The target is a polymerase nucleotidyl transferase domain-containing protein from Thermotogae.

Target sequence: MNTLEDILSKLSGKLVELKEEYKVKTIGVFGSYARNSYTESSDVDILVDFEQTPDLFEFIRLKNNLASLLEKRVDLVTRNALRKDYEDRVLCEVKYIS

Starting nanobody, numbered sequentially along the chain: QVQLQESGGGLVQAGGSLTLSCAVSGLTSSIYAVGWFRQAPGKEREFVAAIIWIDGETYYTDSVKGRFTISRDNAKNTVFLQMNSLKPEDTAVYYCAAQILDYGFRPRYSEDYAYWGQGTQVTVSS

Folding the sequences together gives this model.
Amino acid sequence: MNTLEDILSKLSGKLVELKEEYKVKTIGVFGSYARNSYTESSDVDILVDFEQTPDLFEFIRLKNNLASLLEKRVDLVTRNALRKDYEDRVLCEVKYIS
Amino acid sequence: QVQLQESGGGLVQAGGSLTLSCAVSGLTSSIYAVGWFRQAPGKEREFVAAIIWIDGETYYTDSVKGRFTISRDNAKNTVFLQMNSLKPEDTAVYYCAAQILDYGFRPRYSEDYAYWGQGTQVTVSS
């Protein structure tokens, strides 16, 4: 079972590629993994902001690469996609890589 | 900017099958996912199934797994919901919806879908 620490470690190992190839500005984990309420079937919720907004093909390619890296389904979410009714909760719980 | 039109609803006996279609038009390059939701009389709208537009990843609510299949025909910008082994509790108005990048992210939540069709009635008699 992957813990939040395992997920953050795997993402950190890809940080150079994320910044250089995908133009990622910030990346973090939120949702059930960040709240320590996940199960084996839980998706990994990842919040991302980009230096340059990717097209949909590039966005989905990144999502799939992260899912392969983590061996889990990934919900890849841009900062702008957050709806106001849950935005504050997500931003309060997110654990950024650093 | 995105328009969705459902078809294929109707009356069917329990145990039977129907195929719903969702024709997608307009600015289809902005679509991240297409989903099906349903609403029975007096109940809240609930998630049924969704498909990620480009890569074909699929999601289902538990009560339809193994019975319903969502798919996409790339050539016609059409999404299908194949419904097998229908039960009376599947009776509802079925809605097709589109999710775009930068407007919501949760494929299972109706609040995260920007564009909606008008719905098609499915009635399953016992």

All structures and binding effects described here are computational predictions, not experimental measurements.

The first trial gives the binder glutamate in place of Gly104 and methionine in place of Asp112, both in CDR3. Relative to the starting design, this variant is predicted to bind worse. Gly104 forms a backbone hydrogen bond with target Ala81, while Asp112 hydrogen-bonds to and rests against target Tyr86. A side chain at 104 may crowd this close approach, and methionine cannot replace the carboxylate, but the variant has no reliable pose in which to check either idea.

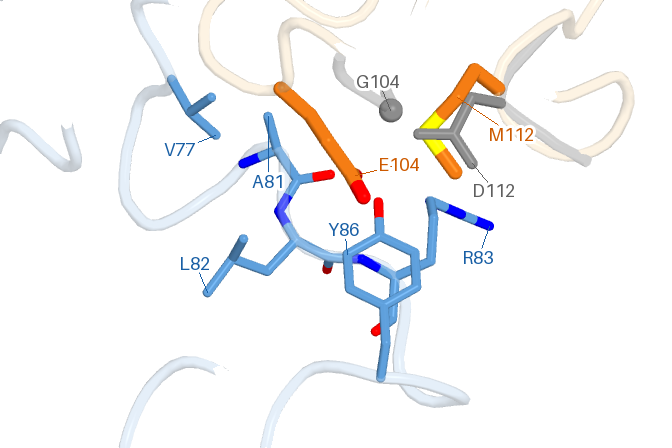
Glutamate in place of Gly104 and methionine in place of Asp112, overlaid on the earlier pose near target Ala81 and Tyr86, with old side chains grey, new ones orange and target residues blue. Throughout, dashed lines are the polar contacts of just the one model drawn; the discussion ignores those that don't recur across predictions.

Introducing tyrosine in place of Glu57 (CDR2) and phenylalanine in place of Arg106 (CDR3) is expected to make binding weaker. Glu57 forms salt bridges with target Lys63 and Arg73, and Arg106 lies against target Tyr86. Removing an acid from this basic patch is a plausible cost, although the new arrangement is uncertain.

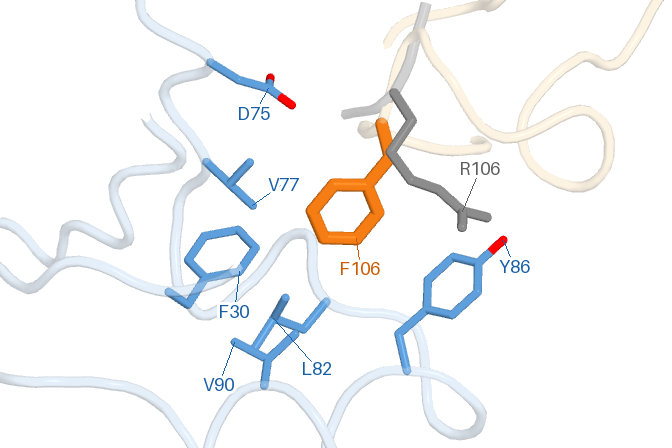
Phenylalanine in place of Arg106, with target Phe30, Val77 and Tyr86.

The next trial places glutamine at Arg106 and aspartate in place of Glu111, both in CDR3. According to the structural model, the pair decreases binding. Glutamine is shorter than the arginine that lies on target Tyr86, and uncharged, whereas Glu111 only grazes target Arg83. No dependable pose shows which change matters.

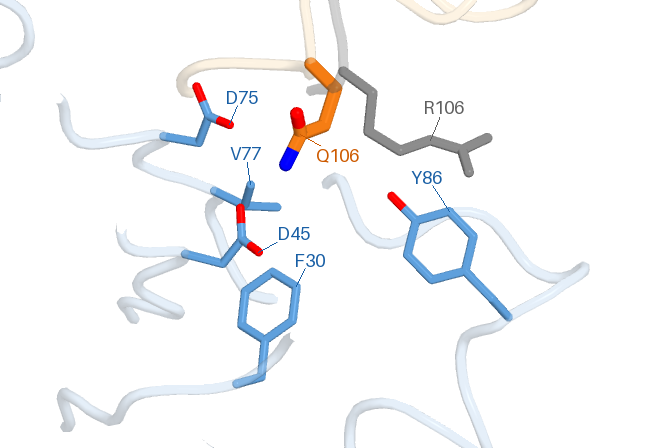
Glutamine in place of Arg106, with target Asp45, Asp75 and Tyr86.

Should the binder carry phenylalanine in place of Tyr32 (CDR1) and glycine in place of Glu111, its affinity is predicted to fall. Tyr32 sits against Phe59 and Ile60 on a target helix. Phenylalanine retains the ring and glycine removes only a marginal contact, so the old contacts do not explain the result, and the new ones are unresolved.

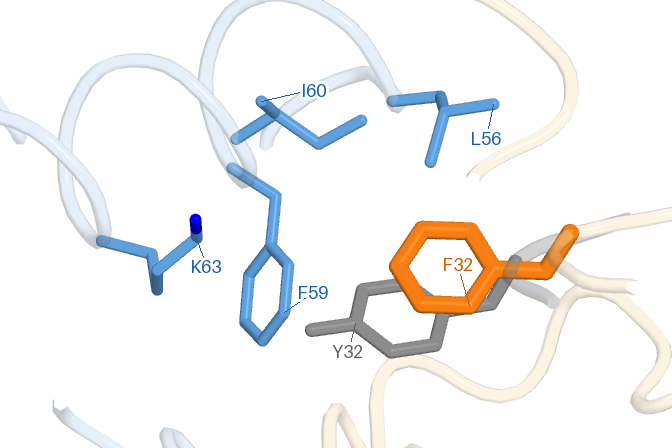
Phenylalanine in place of Tyr32, with target Leu56, Phe59 and Ile60.

Relative to the current lead, still the starting design, a binder with arginine in place of Thr58 (CDR2) and lysine in place of Gly104 is predicted to bind worse. Both original residues make backbone hydrogen bonds, to target Arg73 and Ala81 respectively. Long cationic side chains may sit poorly near target Arg73 and Arg83, though the model cannot place this variant with confidence.

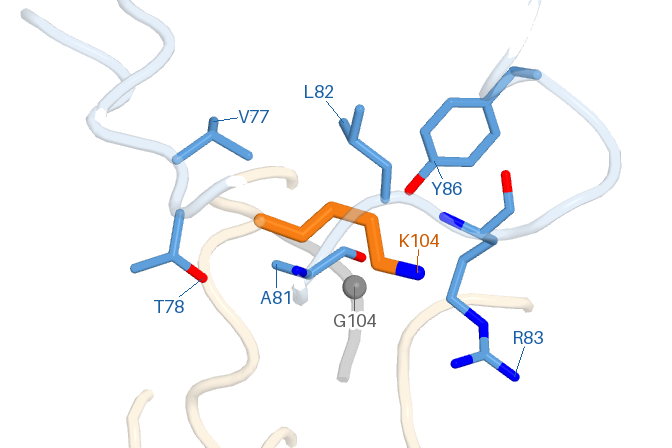
Lysine in place of Gly104, overlaid on the earlier pose near target Ala81, Leu82 and Arg83.

Adding leucine in place of Asp55 (CDR2) and methionine in place of Arg106 is expected to weaken binding. Asp55 touches target Ile60 and hydrogen-bonds to target Asn64, a bond that a leucine side chain cannot make. Methionine also removes the charge beside target Tyr86. The resulting pose is too uncertain to apportion the loss.

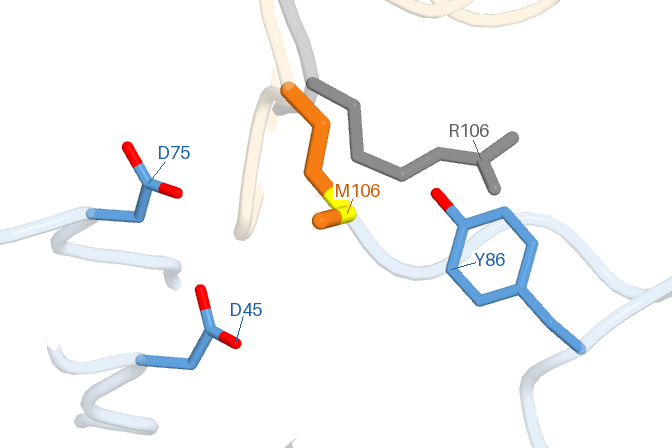
Methionine in place of Arg106, overlaid on the earlier pose near target Asp45, Asp75 and Tyr86.

The following trial combines aspartate in place of Glu57 with tyrosine in place of Phe105 (CDR3). According to the structural model, this greatly increases binding. The shorter acid keeps the salt bridge to target Arg73 but gives up Lys63. The ring at 105 stays on target Val77 while exchanging Phe30, Leu82 and Tyr86 for Phe59 and Ala81.

Elsewhere, binder Tyr32, Arg106 and Arg108 gain contact with target Leu56, Val77 and Asp43 respectively, and binder Asp102 loses its hydrogen bond to target Thr78. CDR3 appears to settle into a better fit, though neither substitution can be credited alone. Both are carried forward in the new lead.

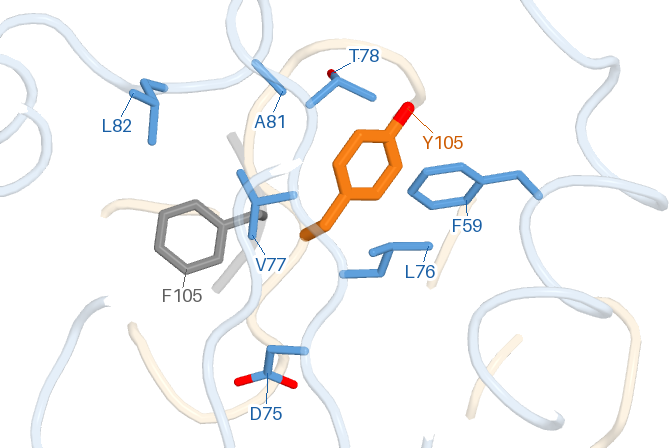
Tyrosine in place of Phe105, with target Phe59, Val77, Ala81 and Leu82.

Should this lead carry aspartate in place of Thr58 and phenylalanine in place of Tyr105, its affinity is expected to fall sharply. The pair removes the hydroxyl from the ring lying among target Phe59, Val77 and Ala81, and adds a charge where the binder's backbone bonds to target Arg73. Without a credible pose, the loss cannot be assigned to the hydroxyl.

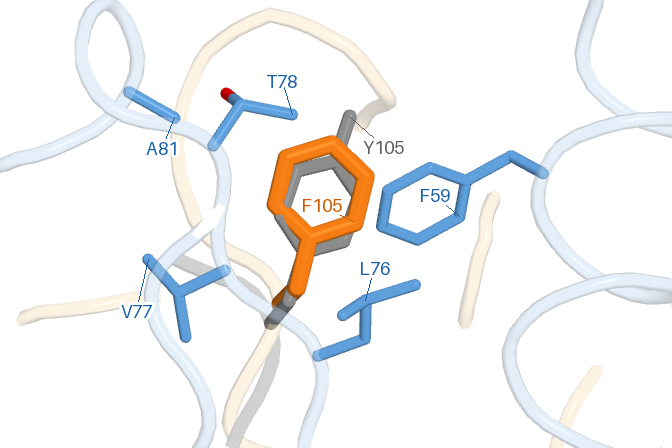
Phenylalanine in place of Tyr105, with target Phe59, Val77 and Ala81.

Relative to the current lead, a binder with only aspartate in place of Glu111 is predicted to bind far worse. Glu111 now rests on target Tyr86, whereas the shorter aspartate loses that contact and lies near target Asp85, where like charges may repel. The backbone bond from binder Gly104 to target Ala81 also disappears, as does the contact of binder Arg108 with target Asp43. Conserving charge is apparently not enough here.

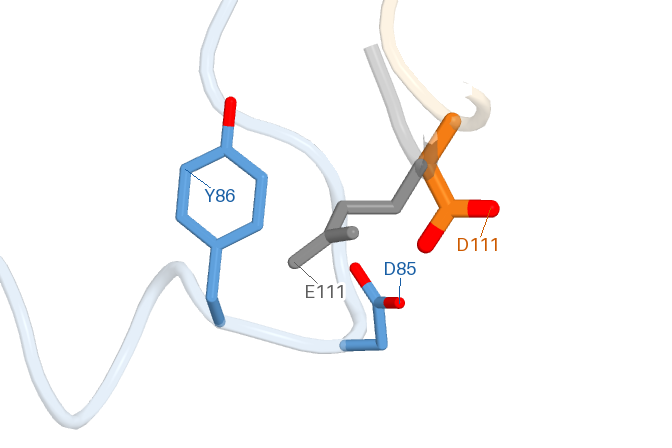
Aspartate in place of Glu111, with target Asp85 and Tyr86.

Introducing tryptophan in place of Tyr59 (CDR2) is expected to make binding much weaker. Tyr59 lies against target Arg73. The larger indole may be hard to accommodate with its neighbours as they stand, but no trustworthy pose confirms this.

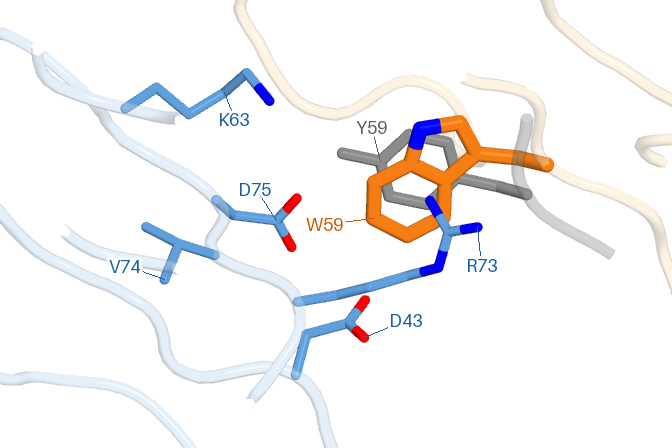
Tryptophan in place of Tyr59, with target Arg73, Val74 and Asp75.

According to the structural model, proline in place of Leu101 (CDR3) increases binding. Like leucine, proline touches target Leu56, and binder Tyr105 now also reaches target Thr78. Against this, binder Tyr32 leaves target Leu56, Arg108 leaves target Asp43, and Gly104 loses its bond to target Ala81. The contacts alone do not explain the gain, which may come from proline restricting the loop to a useful shape. Pro101 joins the lead.

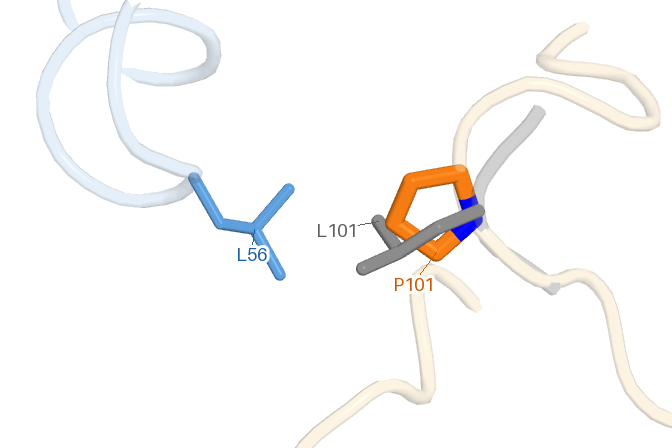
Proline in place of Leu101, with target Leu56.

Should the binder carry tryptophan in place of Tyr32 and threonine in place of Asp57, its predicted affinity drops steeply. Threonine cannot maintain the salt bridge with target Arg73, and tryptophan may be too bulky against target Phe59 and Ile60. Both explanations are tentative because the pose is unresolved.

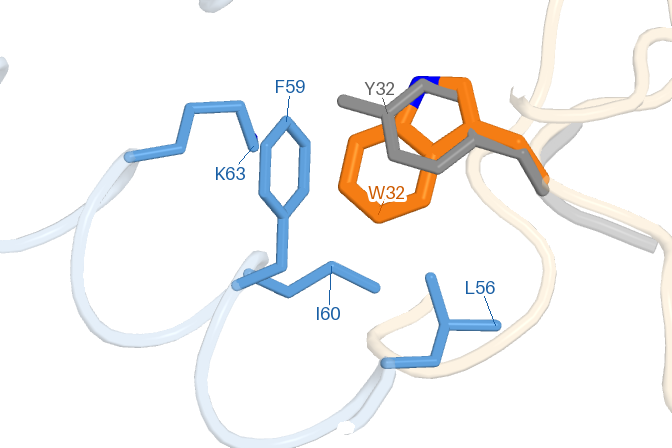
Tryptophan in place of Tyr32, overlaid on the earlier pose near target Leu56, Phe59 and Ile60.

Another trial pairs tryptophan in place of Tyr59 with isoleucine in place of Pro107 (CDR3). Relative to the current lead, this variant is predicted to bind better. Trp59 keeps the contact with target Arg73 and extends to Val74. Pro107 only brushes Asp75 on the same target strand, whereas Ile107 makes a backbone hydrogen bond to it, plausibly using the amide hydrogen that proline lacks. Binder Arg108 regains target Asp43, while Arg106 leaves target Val77.

Since tryptophan alone is unfavourable in the earlier lead, its effect seems to depend on context, perhaps on Ile107, Pro101 or both. Trp59 and Ile107 are carried forward.

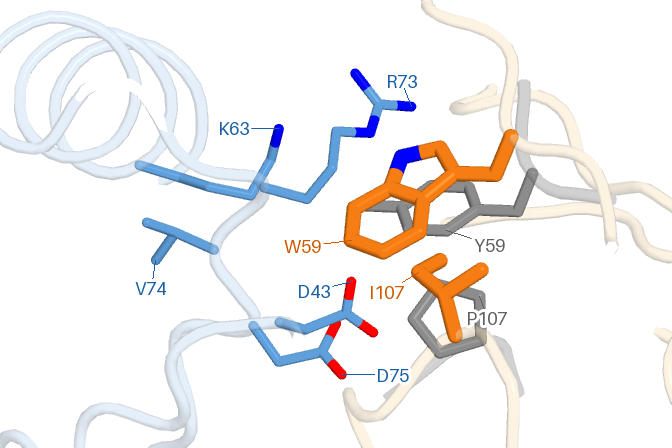
Tryptophan in place of Tyr59 and isoleucine in place of Pro107, with target Arg73, Val74 and Asp75.

Adding lysine in place of Arg106 and serine in place of Asp112 is expected to weaken binding considerably. In the current lead, both original residues touch and hydrogen-bond to target Tyr86. Lysine turns instead to target Phe30 and forms a salt bridge with Asp45, while serine makes no lasting contact. Binder Tyr105 shifts from target Phe59 toward Phe30, Leu82 and Tyr86. Binder Pro101 also loses target Leu56, and Tyr103 its backbone bond to target Arg83. The new salt bridge seems not to compensate for this rearrangement.

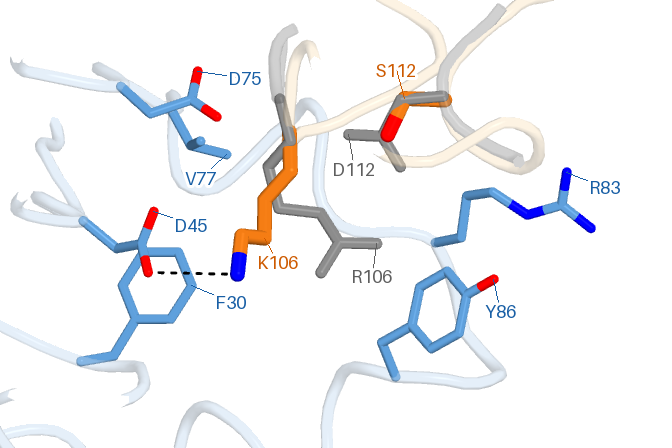
Lysine in place of Arg106 and serine in place of Asp112, with target Phe30, Asp45 and Tyr86.

With glutamine in place of Asp57 and methionine in place of Tyr105, the structural model predicts a large decrease in binding. Glutamine trades the salt bridge to target Arg73 for a hydrogen bond to Lys63. Methionine touches the same target residues as tyrosine, but may support the loop less firmly than a ring. Despite some gains elsewhere, binder Pro101 loses target Leu56, Arg108 loses target Asp43, and Arg106 no longer hydrogen-bonds to target Tyr86.

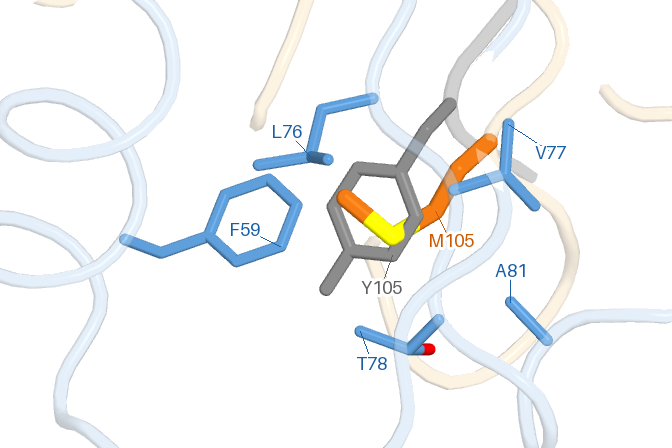
Methionine in place of Tyr105, with target Phe59, Val77, Thr78 and Ala81.

Should the binder carry serine in place of Ile54 (CDR2) and asparagine in place of Arg106, its affinity is expected to fall markedly. Ile54 covers target Leu56, Phe57 and Ile60, a hydrophobic helical surface that a small polar residue would leave exposed. Asparagine may also be too short to replace arginine at target Tyr86. No convincing pose separates these effects.

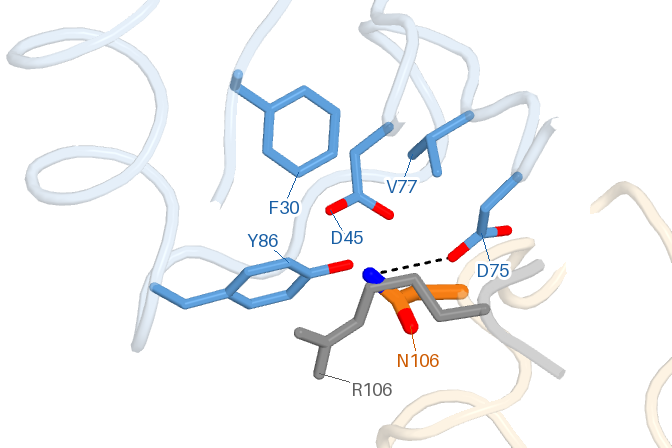
Asparagine in place of Arg106, with target Asp75, Val77 and Tyr86.

The best design overall therefore carries Asp57, Trp59, Pro101, Tyr105 and Ile107. Its interface is modelled with confidence, and it is predicted to bind far better than the starting nanobody.

Final sequence: QVQLQESGGGLVQAGGSLTLSCAVSGLTSSIYAVGWFRQAPGKEREFVAAIIWIDGDTWYTDSVKGRFTISRDNAKNTVFLQMNSLKPEDTAVYYCAAQIPDYGYRIRYSEDYAYWGQGTQVTVSS

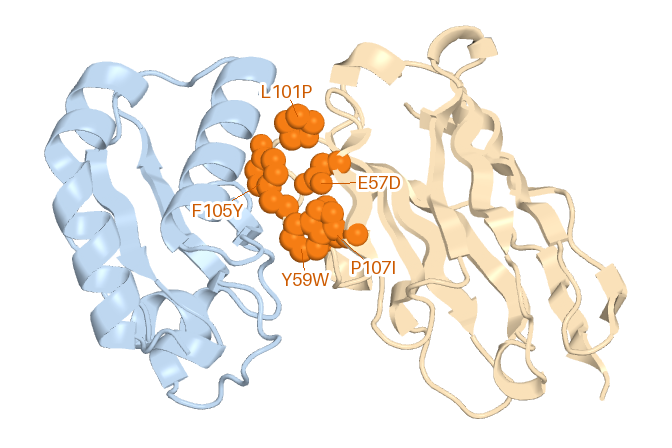
The whole final complex, with the target pale blue, the binder pale orange and side chains that differ from the start as orange spheres.

Against this target, the predictions favour hydrophobic cover for the helix bearing Leu56, Phe57, Phe59 and Ile60, supplied by binder Tyr32, Ile54 and Pro101, with Asp55 bonding to target Asn64. They favour a short acid at binder position 57 facing target Arg73, together with a tyrosine at 105 that spans target Phe59, Val77, Thr78 and Ala81. Along the target's Arg73 to Asp75 stretch, they favour backbone hydrogen bonds from binder positions 58 and 107, with tryptophan at 59 supported only in the company of Ile107 and Pro101. Binder Arg106 and Asp112 hold target Tyr86, Tyr103 meets target Arg83, and Arg108 pairs with target Asp43.

The predictions disfavour shortening binder Glu111 to aspartate. They also argue against neutralising position 57, placing charged side chains at Gly104, or replacing Tyr32, Ile54 or Arg106, although these warnings all rest on paired substitutions.